# Residue swaps at a nanobody interface with a DUF5678 domain

## The glutamate and the surface around it

A glutamate at the end of a helix is the most distinctive residue of this site: an acid beside a run of strand, with greasy helix faces close by. The target is the DUF5678 domain-containing protein from a Cloacimonadota bacterium, and the binder is a nanobody. Structures and binding changes alike are computed; nothing here has been measured in a laboratory, and whether any of these designs really binds is unknown.

Target sequence: MEPSCEKFLRSIEDTKWVIQNLDSIKKKFKGKFIAVLNRKVIAHHKNIESLMSEVESKFPDDVEFITTEFIGLKEIKVIL

Starting binder sequence: EVQLVESGGGLVQAGGSLRLSCVASGIISGPKATAWYRQPPGNERDWVATIRDNYTASADSVKGRFTVSRDNAKNTLYLQMNSLEPEDTATYYCWDRRYAIWGQGTLVTVSS

Residues are numbered sequentially along each chain, not by an antibody scheme. The glutamate is target E64. In the starting model, binder R52 and R97 both touch it, while CDR2 residues T50, Y55 and A57 lie on the target helix carrying F8 and I12. CDR3 residue R98 pairs with target E56, and A100 sits against target F33 and I48. From the framework, E44 and R45 form salt bridges with target K26 and E75, and W47 covers I12 and T15. Each variant below is compared with the parent, the best design so far.

## CDR3 arginines and the CDR2 edge

The first variant carries three CDR3 swaps, R97K, R98Y and Y99I. In the parent, the R97 side chain hydrogen-bonds the backbone of target V63 and I66 and lies against E64, R98 forms a salt bridge with E56, and Y99 only grazes I48. The predicted effect of R97K, R98Y and Y99I on binding is detrimental, and the parent is kept. The model does not place the three new side chains reliably, so their contacts cannot be read. Losing the positive charge that faces E56 is a likely contributor, but the swaps came together and their shares cannot be separated.

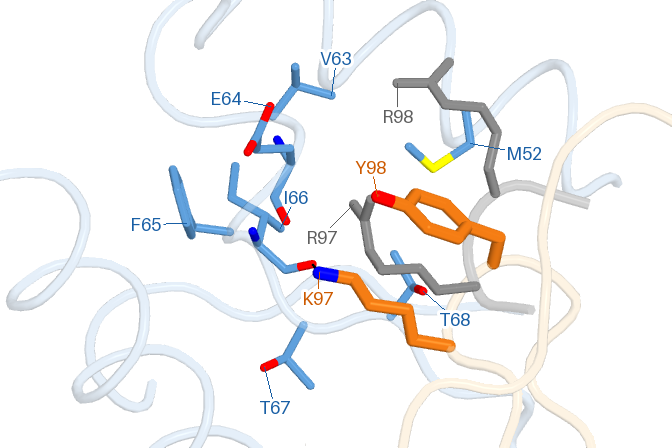
Close-up of R97K and R98Y near target E64, I66 and T68, with old side chains in gray, new ones in orange and target residues in blue. Each close-up shows one of several predicted models, with close polar atoms joined by dashes; the text counts only contacts that most of the models share.

The next swap is R52L, in CDR2. Parent R52 lies against target F8 and F65, and its side chain hydrogen-bonds the backbone of E64. Were the binder to take on R52L, the predicted result would be an improvement in binding, and this variant becomes the parent. L52 keeps the contact with F8 and F65 but gives up the hydrogen bond. The likely reason is that an uncharged, greasy side chain suits two phenylalanines better than a charged one.

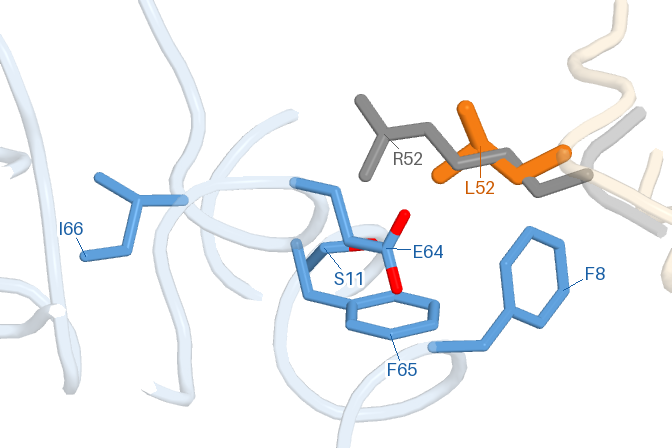
Close-up of R52L beside target F8, E64 and F65.

## Y55 on the first helix

Y55R replaces a CDR2 tyrosine that packs against target S4, C5 and F8 while its side chain hydrogen-bonds the backbone of C5. The predicted effect of Y55R on binding is negative, so the parent stands. The model finds no dependable position for R55. Arginine is long and polar but has no aromatic ring to lay against F8, which probably matters here.

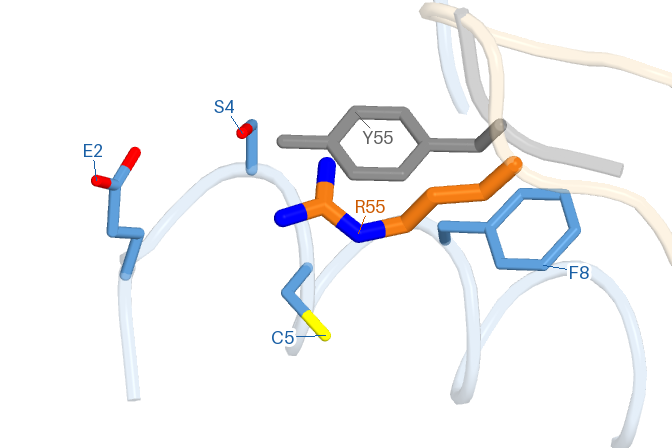
Close-up of Y55R beside target S4, C5 and F8.

Y55N changes the same tyrosine, with the same contacts to S4, C5 and F8 at stake. It is Y55N that is being evaluated, and the resulting binder is predicted to be a far looser binder of the target than the parent, which is retained. N55 also lacks a trustworthy placement. Asparagine can form hydrogen bonds, but it is much smaller than tyrosine and has no ring, so it probably leaves much of this surface uncovered.

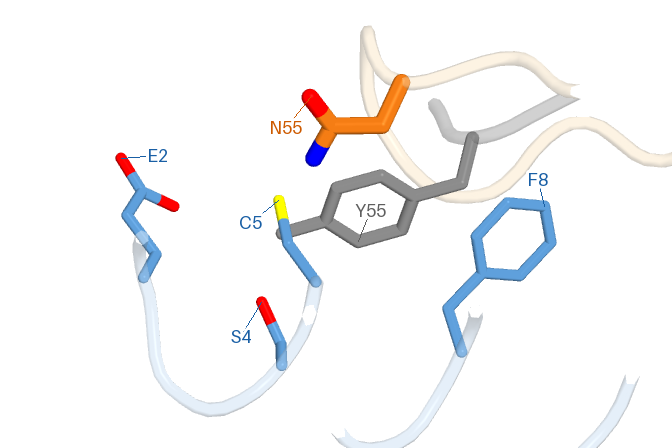
Close-up of Y55N beside target S4, C5 and F8.

## CDR3 along the strand

W95Y exchanges one aromatic CDR3 residue for another. Parent W95 rests against target E69. Entry for the W95Y variant of this binder. Predicted verdict: equivalent binder, with the parent left in place. The Y95 side chain hydrogen-bonds the backbone of T68 and E69. Nearby, R97 gains contact with T67 but loses its hydrogen bond to the V63 backbone and its packing on E64. These gains and losses plausibly offset one another.

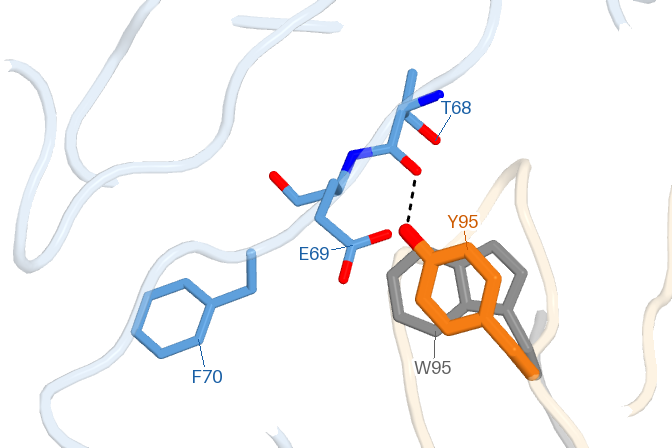
Close-up of W95Y beside target T68, E69 and F70.

R98Y now appears alone, without the neighboring CDR3 swaps of the first variant. Parent R98 makes the salt bridge with target E56. Annotation for the binder: R98Y is predicted to make it bind the target worse, and the parent is unchanged. Y98 cannot be placed with confidence. A neutral tyrosine cannot replace the charge pairing with E56, the likeliest reason for the loss. The result also suggests that R98Y contributed to the weakness of the earlier triple variant, without clearing or blaming its two companions.

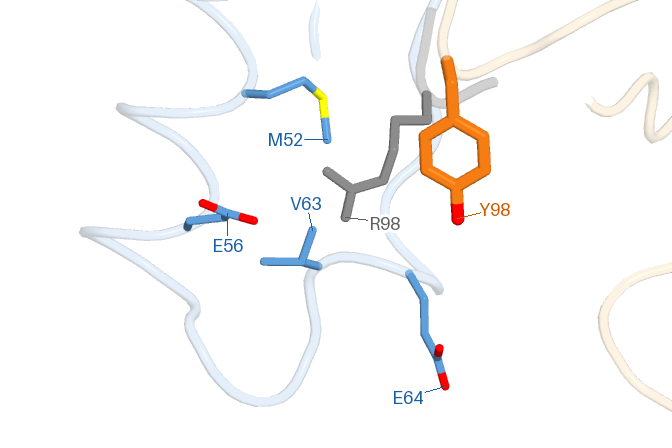
Close-up of R98Y beside target M52, E56 and E64.

## CDR2 against the first helix

Y55V returns to the tyrosine against S4, C5 and F8, this time with a small greasy replacement. The predicted effect of Y55V on binding is strongly detrimental, and the parent carries on. V55 has no reliable modelled position. Valine keeps some hydrophobic character but loses the ring, the hydroxyl and much of the size, so greasiness alone appears insufficient.

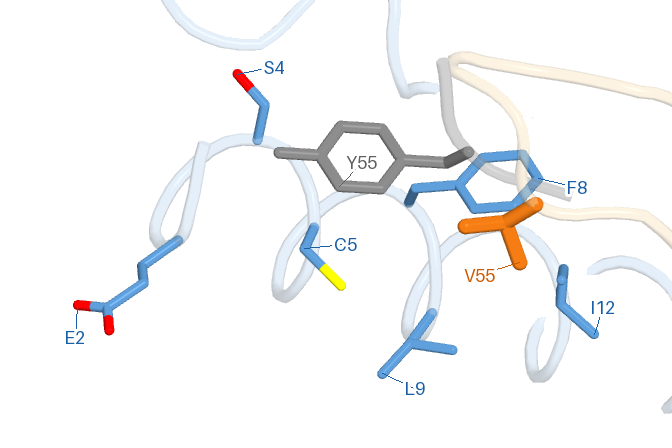
Close-up of Y55V beside target S4, C5, F8 and I12.

Y55E puts an acid at that position, in place of the same packing and the hydrogen bond to the C5 backbone. Were the binder to take on Y55E, the predicted result would be a large loss of binding; the parent remains. E55 again has no clear placement. A negatively charged side chain is a poor substitute for an aromatic one against F8, which probably accounts for at least part of the drop.

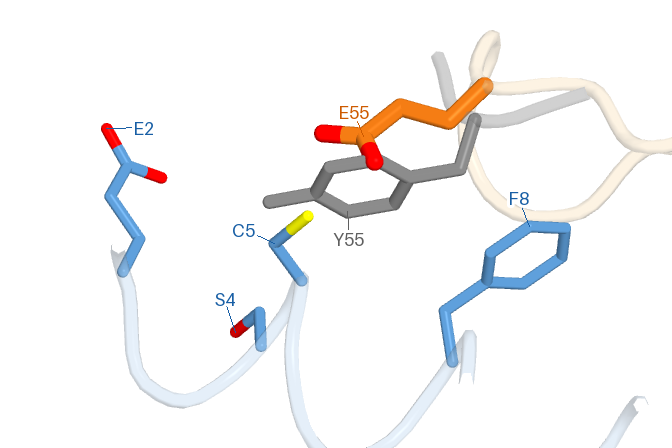
Close-up of Y55E, laid onto the earlier design's pose, beside target S4, C5 and F8.

T56I alters the CDR2 residue next door, whose parent side chain makes only marginal contact with target F8. The predicted effect of T56I on binding is negative, and the swap is not carried forward. I56 touches F8 just as lightly as T56 did, so the contacts do not explain the result. The loss of threonine's hydroxyl may play a part, but that is only a possibility.

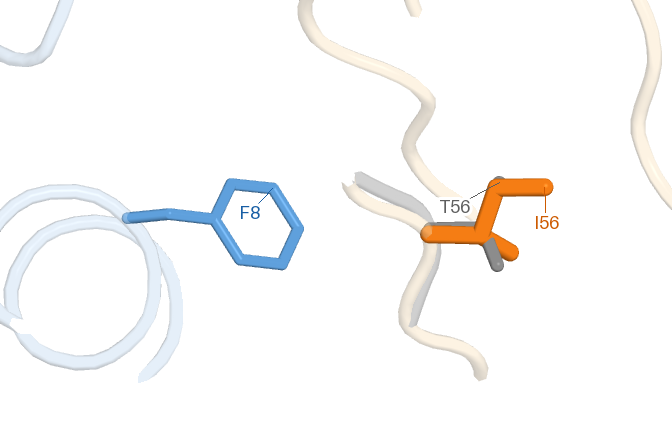
Close-up of T56I beside target F8.

## CDR1 and CDR3 near T68

P31S, R97N and Y99H arrive together. In the parent, P31 has no steady target contact and Y99 brushes I48. The R97 side chain hydrogen-bonds the backbone of V63, E64 and I66 and packs on E64, while the R97 backbone hydrogen-bonds T68. It is this trio that is being evaluated, and the resulting binder is predicted to be a tighter binder of the target than the parent, whose place it takes. N97 now bonds the backbone of I66 and T68 through its side chain, also bonds the T68 side chain, and keeps its own backbone bond to T68. S31 still lacks a steady contact, H99 still only brushes I48, and Y37 loses a hydrogen bond to E69. The clearest new contacts belong to N97, whose compact polar side chain suits the strand, but no variant isolates any of the three swaps.

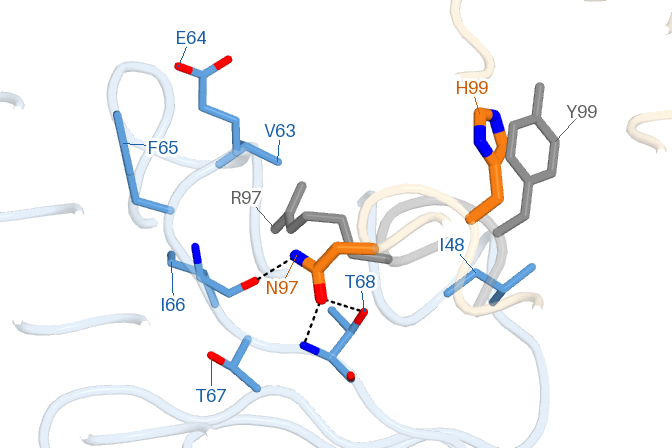
Close-up of R97N and Y99H near target I48, E64, I66 and T68.

T56S makes a smaller change at the position beside Y55, where T56 lightly touches F8. Entry for the T56S variant of this binder. Predicted verdict: equivalent binder, and the parent is kept. S56 makes the same slight contact, while Y37 gains packing on target T15. Serine retains the hydroxyl and is close to threonine in size, which fits the absence of any real change.

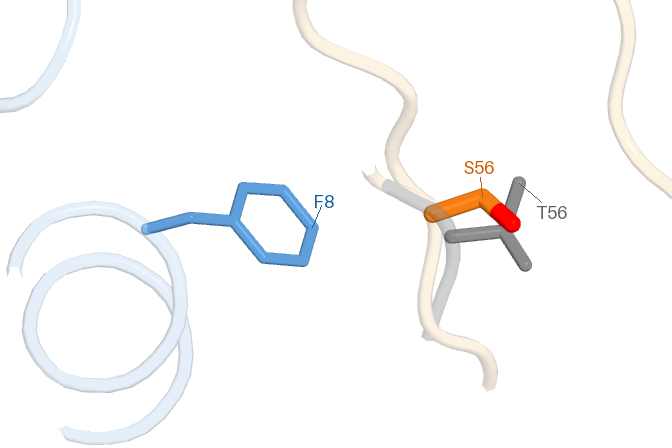
Close-up of T56S beside target F8.

## The small residue facing F33 and I48

A100L enlarges a CDR3 side chain that packs on target F33 and I48. Annotation for the binder: A100L is predicted to make it bind the target far worse, so the parent holds. The model gives L100 no settled position. Leucine is greasy like its surroundings but considerably bulkier than alanine, so a shortage of room is the likely problem.

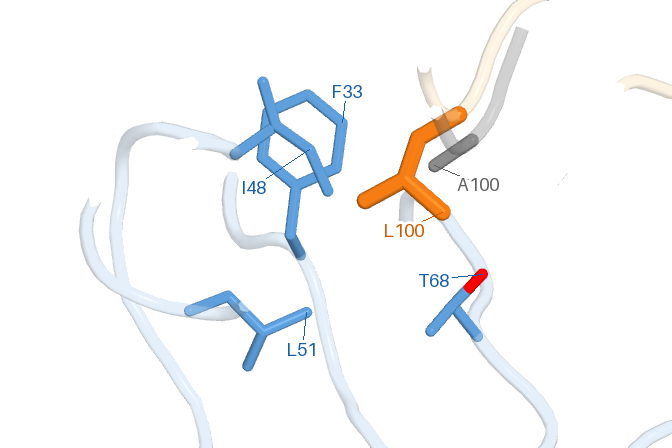
Close-up of A100L, laid onto the earlier design's pose, near target F33, I48 and L51.

## CDR1 beside E64

A33R introduces a long, positively charged side chain in CDR1, where parent A33 has no steady contact with the target. The predicted effect of A33R on binding is favorable, and the variant becomes the parent. The R33 side chain hydrogen-bonds target S11, T15 and T67 and the backbone of E64. Around it, L52 gains packing on E64, R98 gains a salt bridge with E64, and binder D53 is no longer a like charge close to that glutamate. A positive, polar side chain probably suits this acidic, hydroxyl-bearing patch.

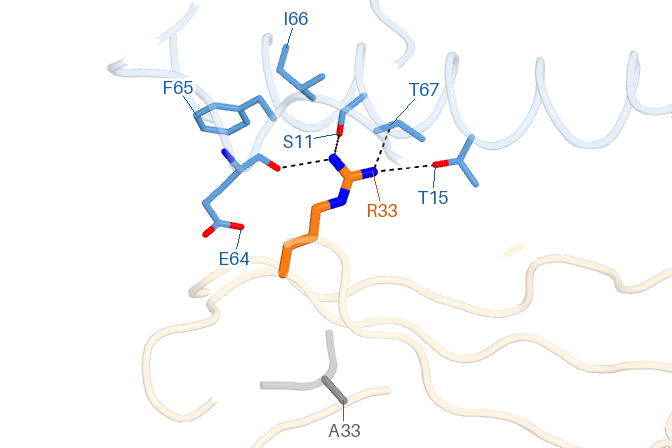
Close-up of A33R, with the old binder laid onto the new pose, near target S11, T15, E64 and T67.

T34R alters the adjacent CDR1 residue, which also lacks a steady target contact in the parent. Were the binder to take on T34R, the predicted result would be an improvement in binding, and this swap is carried forward too. R34 itself still has no steady contact. Elsewhere, the backbones of K32 and G42 gain hydrogen bonds to E64 and K74 respectively, and R45 gains packing on I19. Why a swap at position 34 brings these changes is not clear from the contacts.

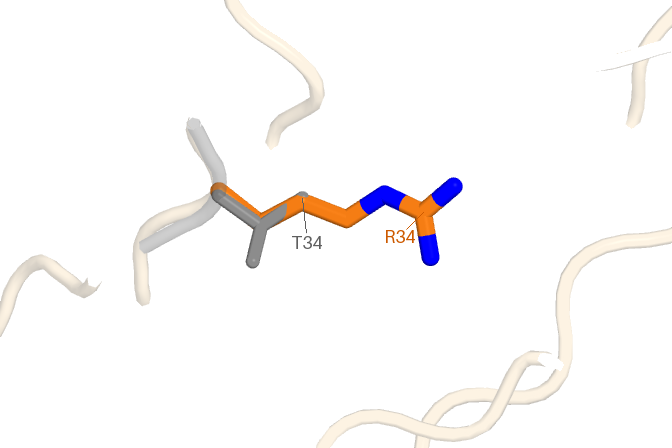
Close-up of T34R, with no target residue close enough to be drawn.

## Charge at 97 and 33

N97D exchanges the CDR3 asparagine for its acidic counterpart. Parent N97 hydrogen-bonds the backbone of I66 and T68 and the side chain of T68, packs on T68, and has its own backbone bond to T68. The predicted effect of N97D on binding is strongly negative, leaving the parent as it was. D97 keeps its hydrogen bonds with T68 but loses the one to the I66 backbone and the packing. R98 gains packing on M52, while R33 loses its bond to the E64 backbone and its packing on E64 and T67. An added negative charge near target E64 is a likely cause.

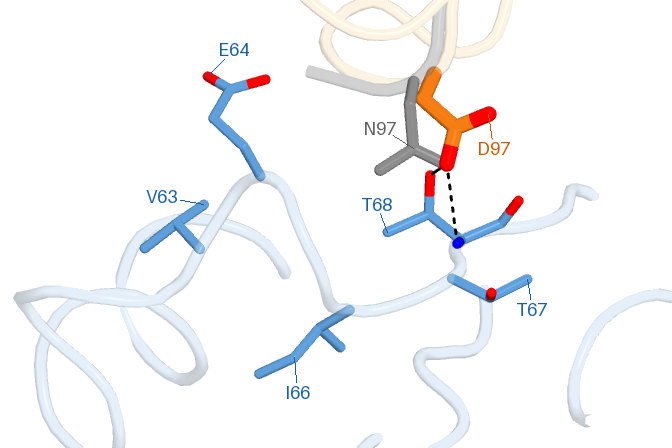
Close-up of N97D near target E64, I66 and T68.

R33K keeps a positive charge in CDR1. Parent R33 hydrogen-bonds S11, T15, T67 and the E64 backbone, and packs on E64 and T67. It is R33K that is being evaluated, and the resulting binder is predicted to be a looser binder of the target than the parent, which is retained. K33 keeps only the hydrogen bonds to S11 and T67. Y37 gains packing on T15 but loses its bond to E69, and Q39 loses its bonds to the backbone of K74 and I76. Lysine carries the charge but offers fewer hydrogen-bonding groups than arginine, a plausible reason for the loss.

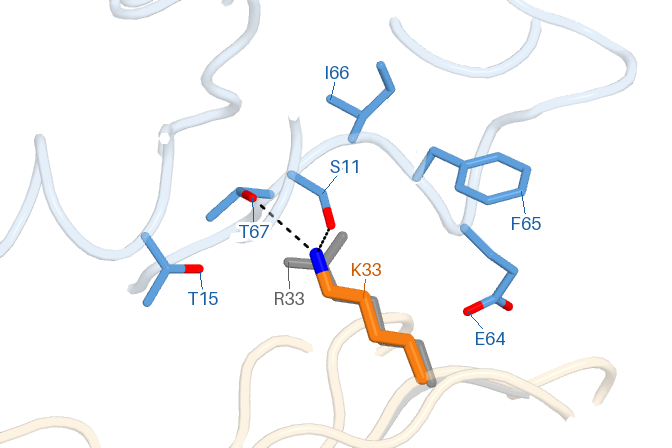
Close-up of R33K near target S11, T15, E64 and T67.

R33F removes the charge and substitutes a ring, at the expense of the same arginine contacts. Entry for the R33F variant of this binder. Predicted verdict: impaired binder, and the parent is unchanged. F33 of the binder packs on target S11 and F65. Y37 and R98 gain packing on T15 and M52, but K32 loses its contacts with E64 and Q39 its bond to the I76 backbone. Phenylalanine cannot supply arginine's charge or hydrogen bonds, which probably outweighs the new packing.

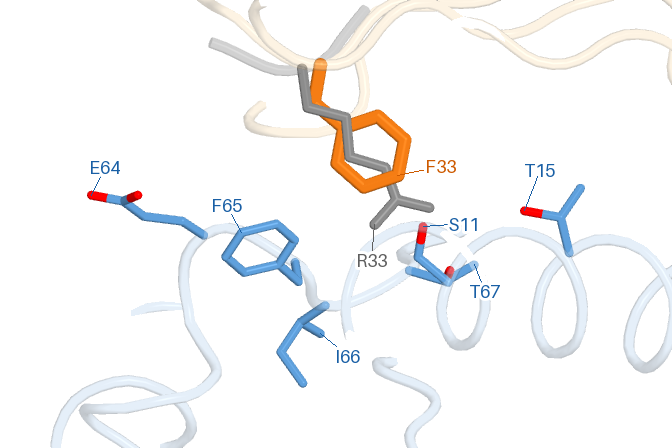
Close-up of R33F near target S11, T15, E64 and F65.

## The assembled interface

The overall best is the variant completed by T34R. It carries P31S, A33R, T34R, R52L, R97N and Y99H, and is predicted to bind far better than the starting design.

Best binder sequence: EVQLVESGGGLVQAGGSLRLSCVASGIISGSKRRAWYRQPPGNERDWVATILDNYTASADSVKGRFTVSRDNAKNTLYLQMNSLEPEDTATYYCWDNRHAIWGQGTLVTVSS

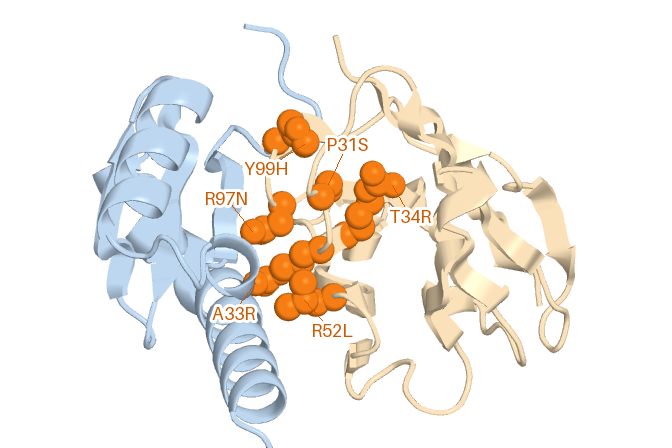
The whole final complex, with the target in pale blue, the binder in pale orange and the side chains that differ from the start as orange spheres.

## What this target wants from a binder

The predictions favor a binder that treats the two sides of E64 differently. Against the first helix, position 55 should stay tyrosine: arginine, asparagine, valine and glutamate all fall short, so neither charge, polarity nor greasiness alone replaces a ring with a hydroxyl. Position 52 favors leucine over arginine beside F8 and F65. At 56, serine matches threonine, while isoleucine is worse for reasons the contacts leave open.

Near E64, position 33 favors arginine over alanine, lysine and phenylalanine, suggesting that charge and several hydrogen bonds both count. R98 is best kept for its pairing with E56 and, in the final model, E64. Along the strand, asparagine at 97 suits I66 and T68, and aspartate there should be avoided. Its advantage over arginine is less certain, because it arrived with P31S and Y99H. Position 95 accepts tryptophan or tyrosine, and position 100 should stay small, since leucine is predicted to be costly against F33 and I48.

T34R helps in the model without touching the target, so it is a weaker basis for a general rule. The framework contacts of E44, R45 and W47 look useful, but no swap examines them. Overall, the predictions favor an aromatic anchor on the first helix, positive charge facing the acids, a neutral polar side chain along the strand, and no added bulk at position 100 or negative charge at position 97.